# Nanobody design against a Meloidogyne CUB domain-containing protein

The target is a CUB domain-containing protein from Meloidogyne.

Target sequence: MKHALEYLTITGTSSEQNELTGTIGNDDFTSREFSSCHWHLQAPQGKLIELEVVRLGSQTSCHEACFYGNVEFKLRADFTRTGIRMCCQSDIPPTGLKLLSETNLVVLSLYTRKGTQTFTLRHRYI

Starting nanobody (VHH), numbered sequentially along the chain: DVQLQESGGGLVQAGGSLRLSCAASGSSYDAYSMGWWRQAPGKEREFVARIGVGGPAELADSVKGRFTISIDSAENTLALQMNRLKPEDTAVYYCFALLERWYWGQGTQVTVSS

Predicted starting complex, target first:
Amino acid sequence: MKHALEYLTITGTSSEQNELTGTIGNDDFTSREFSSCHWHLQAPQGKLIELEVVRLGSQTSCHEACFYGNVEFKLRADFTRTGIRMCCQSDIPPTGLKLLSETNLVVLSLYTRKGTQTFTLRHRYI
Amino acid sequence: DVQLQESGGGLVQAGGSLRLSCAASGSSYDAYSMGWWRQAPGKEREFVARIGVGGPAELADSVKGRFTISIDSAENTLALQMNRLKPEDTAVYYCFALLERWYWGQGTQVTVSS
């Protein structure tokens, strides 16, 4: 299983947003197993992380039950719980999808076994 | 598993008000986001309003100042107060909840006559 891990410290103020784009796979990629890349976003202790999901996926990622790939957002304090998994741009409001973490730590995971899976989001702490 | 049921739709004259409700069963209050989308005949669905855990409500520009979204924890319901309704607000209104995935209600019809 291919696995990549990124650590990102959120350093902005509550009024600032930073943009993060993640991409995994490519147009010709096919595998029996999921390839994955993970981002650990960490804000200062006592702060929460606000995410604004702007864009998701490619045509190959938007399938029933996200069979070919997805982005997963783990926002709760209990990371053993299933995160939000999504793969379709059509589910994102035009203004973006705003999500709030329960702690100062969020884990984002990007998965694919066919084609490209991508996301664009903005993040800040509050 | 989450099931959502909308109510409160109907026929109203322009300038009037309606209050939509969305009753949720299951673990819906663990949702990251809840809200409303609407769809008029022959048009793409349109975002209306959402509210999230700990976050402020967000409304589409077309309904700001007229609609209010809230959660009634005593009745375990999501509500959309719609004031100063216009014929352009005519649509089927769908409740949604975002947990590990999107859950949608069956919709309730709102018709605003001129």

All structures and binding outcomes here are computed predictions, with no affinity measurements behind them.

## The CDR loops and the target's hydrophobic surface

The first mutant, E58D/E100D/W102S, is compared with the starting nanobody as the baseline. In CDR2, E58 hydrogen-bonds to target T95. In CDR3, E100 pairs backbone to backbone with target R85, and W102 rests against target D91 and L97. Predicted binding is reduced, and the baseline stays. The mutant has no reliable placement on the target, so the loss cannot be traced to any one change.

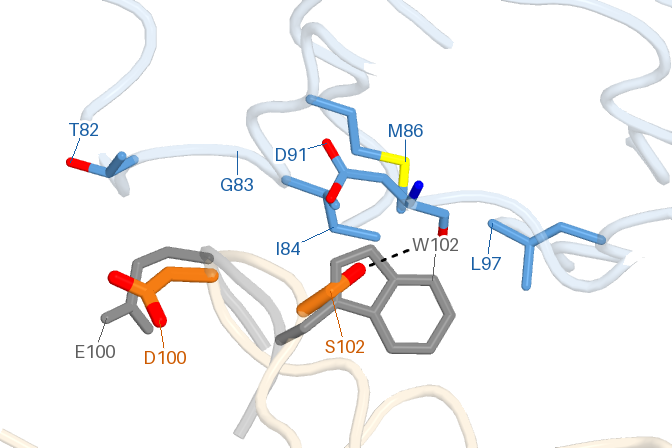
W102S and E100D near target I84, M86, D91 and L97, with old side chains gray, new ones orange and target residues blue. Only one of the repeated predictions is pictured each time, with dashes for its possible hydrogen bonds; some don't hold up in repeat predictions, and the text doesn't count them.

Y32H/G52Y/L99M alters all three CDRs. Y32 lies against target L75, R76 and I84 and hydrogen-bonds to R76, G52 has no lasting contact, and the binder's L99 only grazes target I84. Computed binding goes up, and this becomes the baseline.

The nanobody shifts on the target. H32 now contacts target L75, I84, L99 and L100 and hydrogen-bonds to the L100 backbone. Y52 covers target L99 and L100, P56 reaches target L100, and M99 remains peripheral. Fuller burial of these leucines probably outweighs the loss of E100's backbone bond and E58's new proximity to acidic target E50, though no change is tested alone.

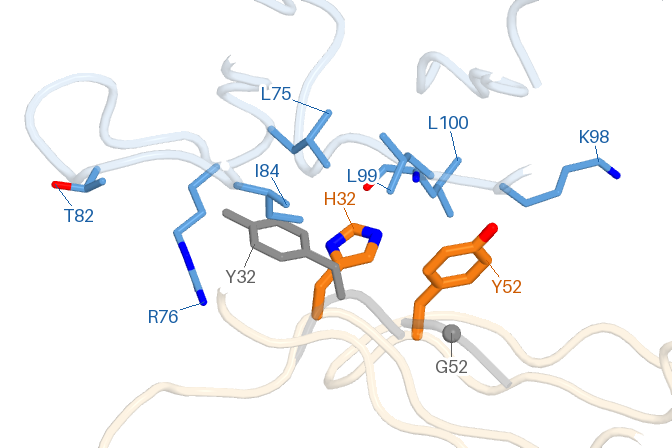
Y32H and G52Y with target L75, R76, I84, L99 and L100.

H32I/M99Y/W102S replaces the histidine on that hydrophobic patch, the methionine at the edge of target I84, and the tryptophan now lying on target P93 and L97. The calculation strongly disfavors it, and the baseline is kept. No dependable complex emerges. Isoleucine lacks histidine's flat ring and side-chain hydrogen bonding, which may matter, but the other changes could contribute.

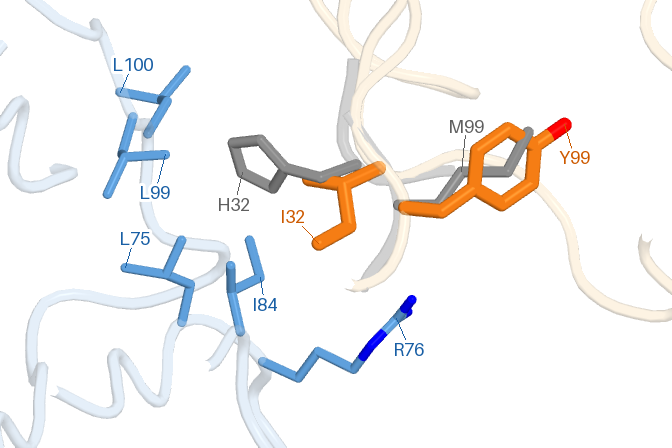
H32I and M99Y laid onto the earlier design's pose, near target L75, I84, L99 and L100.

In D30P/H32A/E58D, the residues replaced are D30, salt-bridged to target R81, the same H32, and E58, which sits near target E50. Computed binding falls sharply, so the changes are dropped. The binding geometry is uncertain. Alanine would leave much of the patch uncovered, and proline could both remove the salt bridge and constrain CDR1.

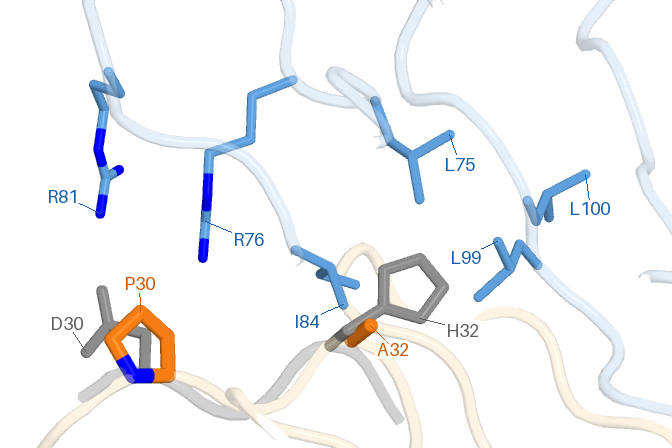
H32A and D30P laid onto the earlier design's pose, near target L75, R76, R81, I84 and L100.

L98E changes a single CDR3 leucine that sits against target I84. Predicted binding is greatly reduced, and the leucine stays. The mutant cannot be placed with confidence. The likely cause is the cost of stripping water from a carboxylate and putting it against nonpolar side chains.

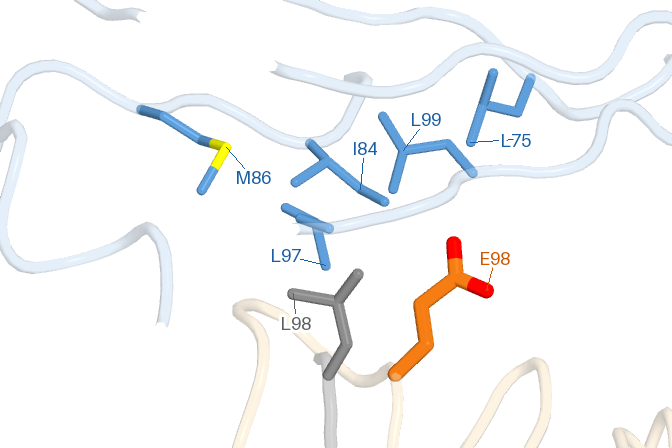
L98E among target L75, I84, M86, L97 and L99.

## CDR2, CDR3 and the target strand from L97 to L100

V53R puts a long, positive side chain in CDR2, where valine makes no persistent contact. Predicted binding is improved, and R53 joins the baseline. It forms a salt bridge with target E102 and lies against target R76, while E100 regains its backbone bond to target R85. The new charge pair plausibly accounts for the gain, even though R53 also comes close to the like charges of target R76 and R81.

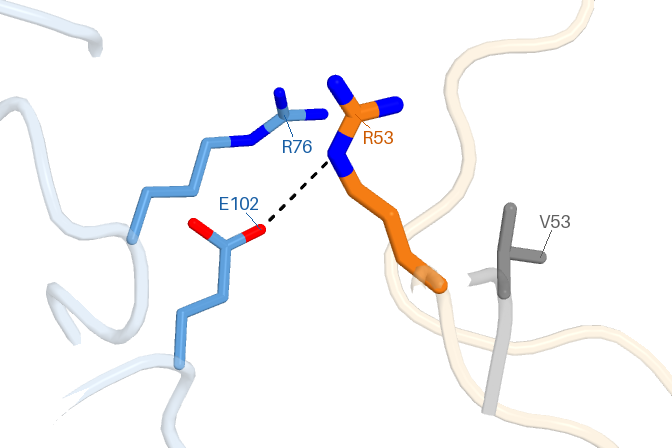
V53R with target R76 and E102.

Y52I/E58D exchanges the ring covering target L99 and L100 and shortens the acid near target E50. Computed binding is about the same, and the baseline is retained. I52 only brushes target K98 and L100, and D58 has no steady partner. R53 leaves target R76 and P56 leaves target L100, while framework F47 gains target T95. Losses and gains may offset each other, and a ring at 52 appears not to be essential.

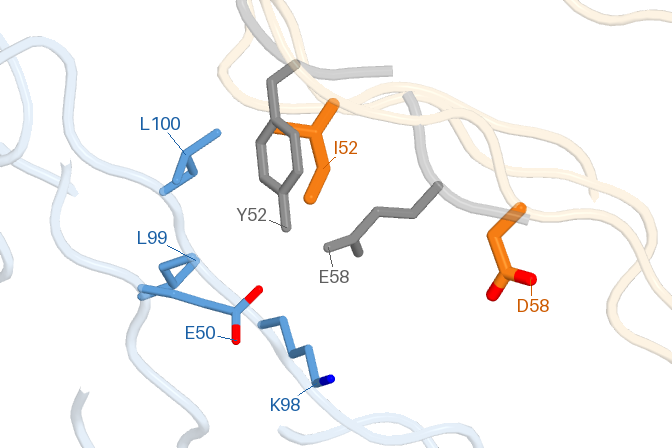
Y52I and E58D with target E50, K98, L99 and L100.

Y52F/W102S removes the hydroxyl from that same ring, along with a tryptophan that here contacts target M86, D91 and L97 and hydrogen-bonds to the D91 backbone. The calculation favors the pair, and both changes are carried forward.

F52 contacts target K98 as well as L99 and L100, and S102 still hydrogen-bonds to the target D91 backbone. R50 settles against target K98, F96 against target L97 and W104 against target P93, although R53 loses its packing with target R76. A smaller residue at 102 may let its neighbors approach more closely, but its effect cannot be separated from that of F52.

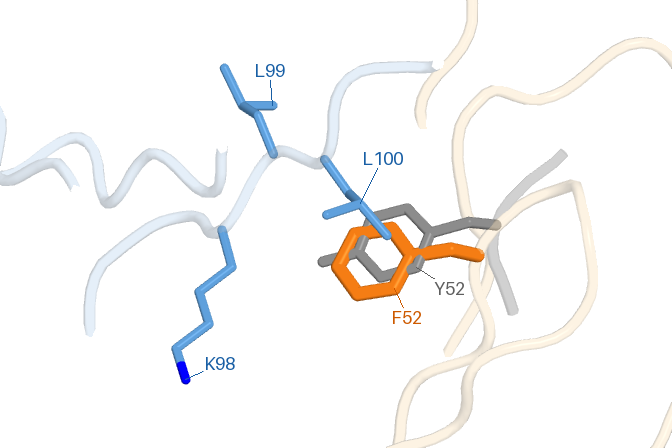
Y52F with target K98, L99 and L100.

## The hydrophobic center and its charged rim

R50D/L98Y reverses the charge of a CDR2 arginine lying along target K98 and enlarges the leucine that contacts target I84 and L97. Computed binding drops steeply, and neither change is kept. No trustworthy binding mode is found. An acid near a lysine looks attractive, but aspartate is too short to reproduce arginine's packing, and tyrosine may fit the leucine's site poorly.

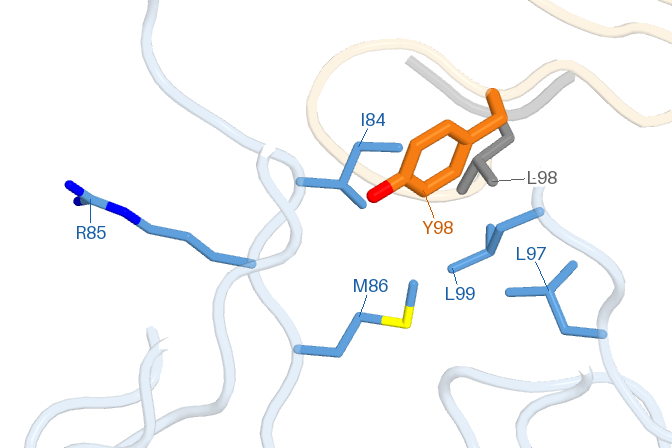
L98Y laid onto the earlier design's pose, near target I84, M86, L97 and L99.

D30Y/L98R alters the same leucine together with D30, which forms salt bridges with target R76 and R81 and a backbone hydrogen bond to R76. Predicted binding is much reduced, leaving the baseline in place. The complex is again poorly defined. Given the result for L98E, a charge in the hydrophobic center is a likely cause, though tyrosine at 30 also gives up the salt bridges.

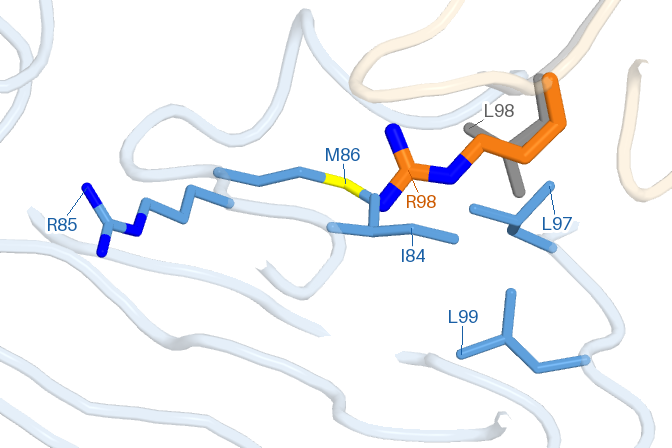
L98R laid onto the earlier design's pose, near target I84, R85, M86 and L97.

E58W replaces a glutamate that in this baseline forms a salt bridge with target K98. The change is strongly disfavored by the calculation and is not adopted. W58 lies against target I126 instead. That hydrophobic contact apparently cannot make up for putting a bulky, neutral ring where an acid sat beside the lysine.

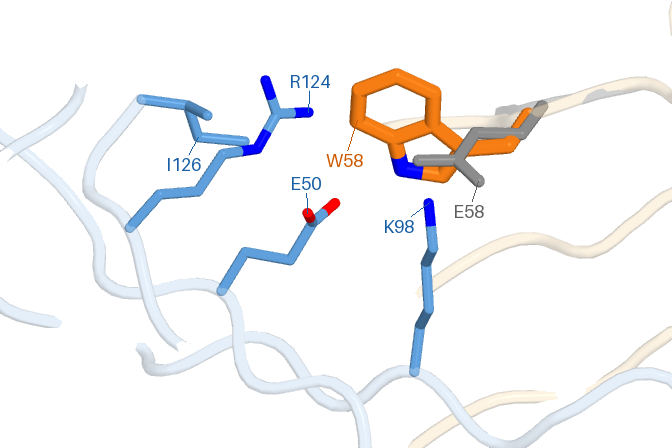
E58W with target E50, K98, R124 and I126.

H32G/P56G/L98T trims the histidine on the hydrophobic patch, a proline at the margin of target L100, and the leucine on target I84 and L97. Computed binding goes far down, and the baseline holds. The mutant finds no convincing position. Less nonpolar surface and more flexible loops could both be responsible.

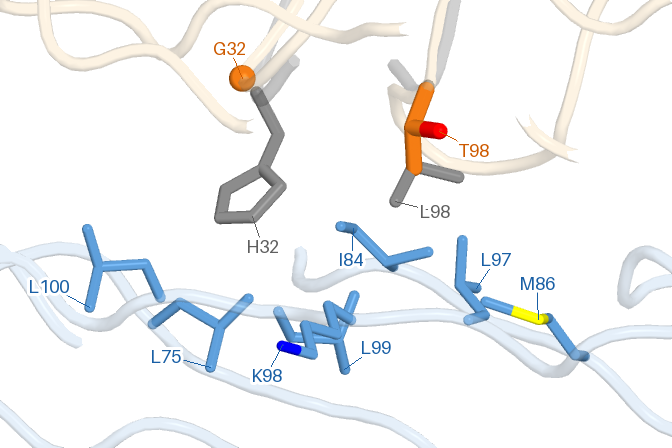
H32G and L98T laid onto the earlier design's pose, near target L75, I84, L97, L99 and L100.

P56Y/L98W puts large rings in place of that marginal proline and the leucine on target I84 and L97. Predicted binding is reduced by a wide margin, so the mutant is set aside. Y56 reaches target L100 and I126, and W98 spreads over target I84, M86, L97 and L99. However, H32 loses target L75, framework W37 moves from target P93 to T95, and E58 loses its salt bridge. The added bulk seems to gain local contact at the expense of the surrounding fit.

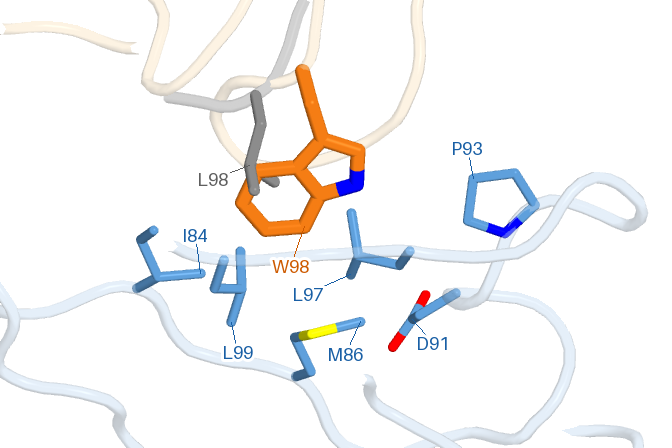
L98W with target I84, M86, L97 and L99.

H32V/R50W changes the histidine spanning target L75, I84, L99 and L100 and the arginine beside target K98. The calculation heavily disfavors it, and both original residues remain. V32 touches only target I84 and makes no hydrogen bond. W50 contacts target L97 and K98, and D30 loses its salt bridge to target R81. The thinner coverage at 32 fits the other histidine replacements, although W50 may share the responsibility.

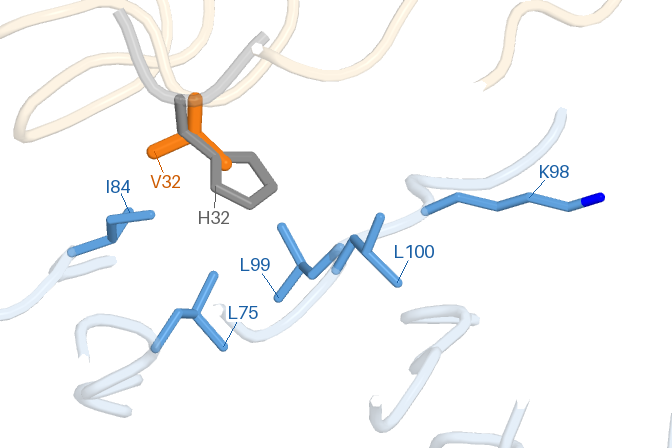
H32V with target L75, I84, L99 and L100.

## The R85 backbone and the interface margins

E100D/R101T changes neighboring CDR3 residues: E100 is paired with the backbone of target R85, and R101 makes only glancing contact with that arginine. Computed binding goes up, making this the baseline. D100 keeps the backbone pairing, and T101 adds a hydrogen bond to the target R85 backbone. That bond, and the removal of a positive charge near R85, may explain the gain, though the two changes are not separated.

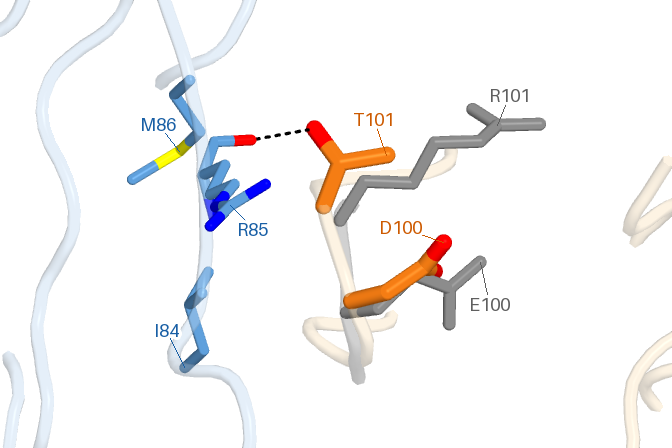
E100D and R101T with target I84, R85 and M86.

P56F replaces the CDR2 proline, which now rests on target L100. Predicted binding is essentially unchanged, and proline is retained. F56 only skims target L100, suggesting that this position can hold a ring but gains little from it.

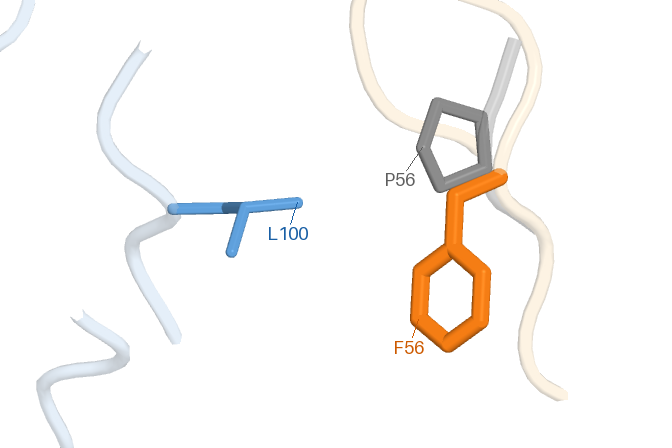
P56F beside target L100.

D30Q/E58D alters the acid salt-bridged to target R76 and R81 and the acid that lies against and pairs with target K98. Computed binding stays about level, and the baseline stands. Q30 has no stable contact, and D58 scarcely reaches target K98. These salt bridges seem dispensable, perhaps because they are exposed to water. The penalty for E58W therefore more likely reflects bulk or lost negative charge than the missing bridge alone.

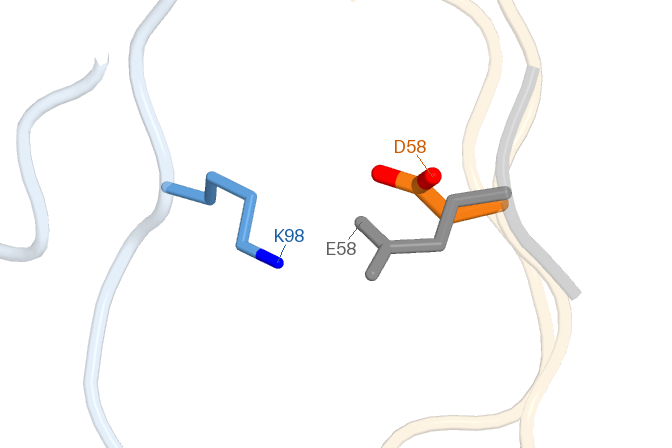
E58D beside target K98.

F52Y/G54L restores the hydroxyl to the ring on target K98, L99 and L100, and adds a side chain at G54, which has no regular contact. The calculation shows no clear preference, so neither change is taken up. Y52 covers target L99 and L100, L54 meets target E102, and R53 returns to target R76, but H32 loses its packing on target L100. The gains and losses may simply cancel.

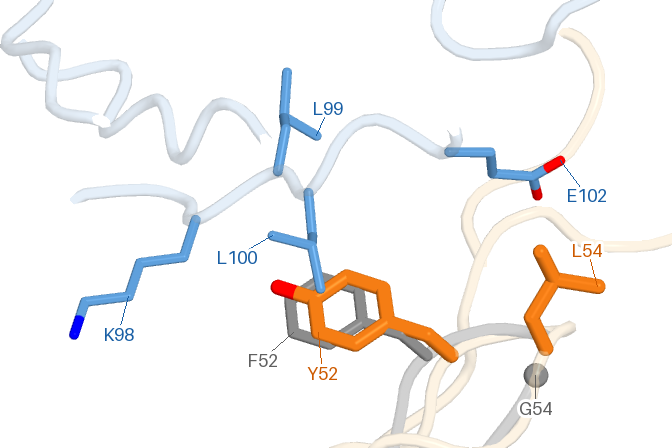
F52Y and G54L with target K98, L99, L100 and E102.

## The resulting interface

The best design carries Y32H/G52F/V53R/L99M/E100D/R101T/W102S. Its predicted binding is greatly improved over the start, and its interface is modelled with confidence.

Final sequence: DVQLQESGGGLVQAGGSLRLSCAASGSSYDAHSMGWWRQAPGKEREFVARIFRGGPAELADSVKGRFTISIDSAENTLALQMNRLKPEDTAVYYCFALMDTSYWGQGTQVTVSS

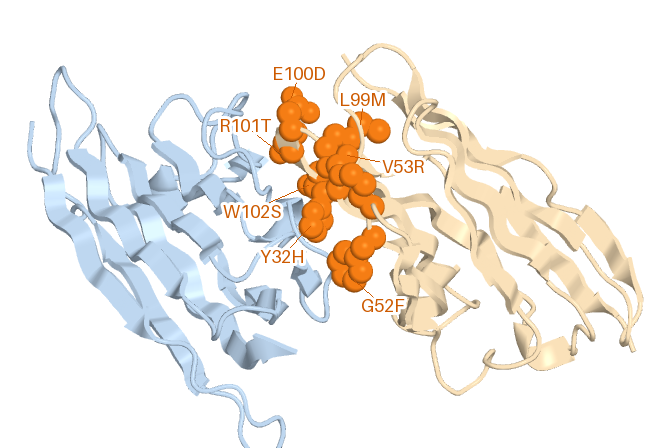
The final complex, with the target pale blue, the binder pale orange and side chains that differ from the start as orange spheres.

The predictions favor close, moderately sized cover for the target's hydrophobic surface of L75, I84, M86, L97, L99 and L100. On the binder, H32 supplies both packing and a hydrogen bond to the target L100 backbone, while L98 fits against target I84, M86 and L97. Every mutant replacing either is strongly disfavored, although only L98E is tested alone. Position 52 suits a hydrophobic side chain, with phenylalanine in the best design, and W37, F96 and W104 gather around target P93.

Around this center, the calculations favor arginine at 53 to pair with target E102, and short polar residues at 100 to 102, which hydrogen-bond to the backbone of target R85 and D91. Binder positions 30, 54 and 56 tolerate some variation, and 58 accepts either acid. The predictions argue against charge or large rings at 98, small or aliphatic residues at 32, and tryptophan at 58. They also suggest keeping R50, whose replacements appear only in strongly disfavored combinations.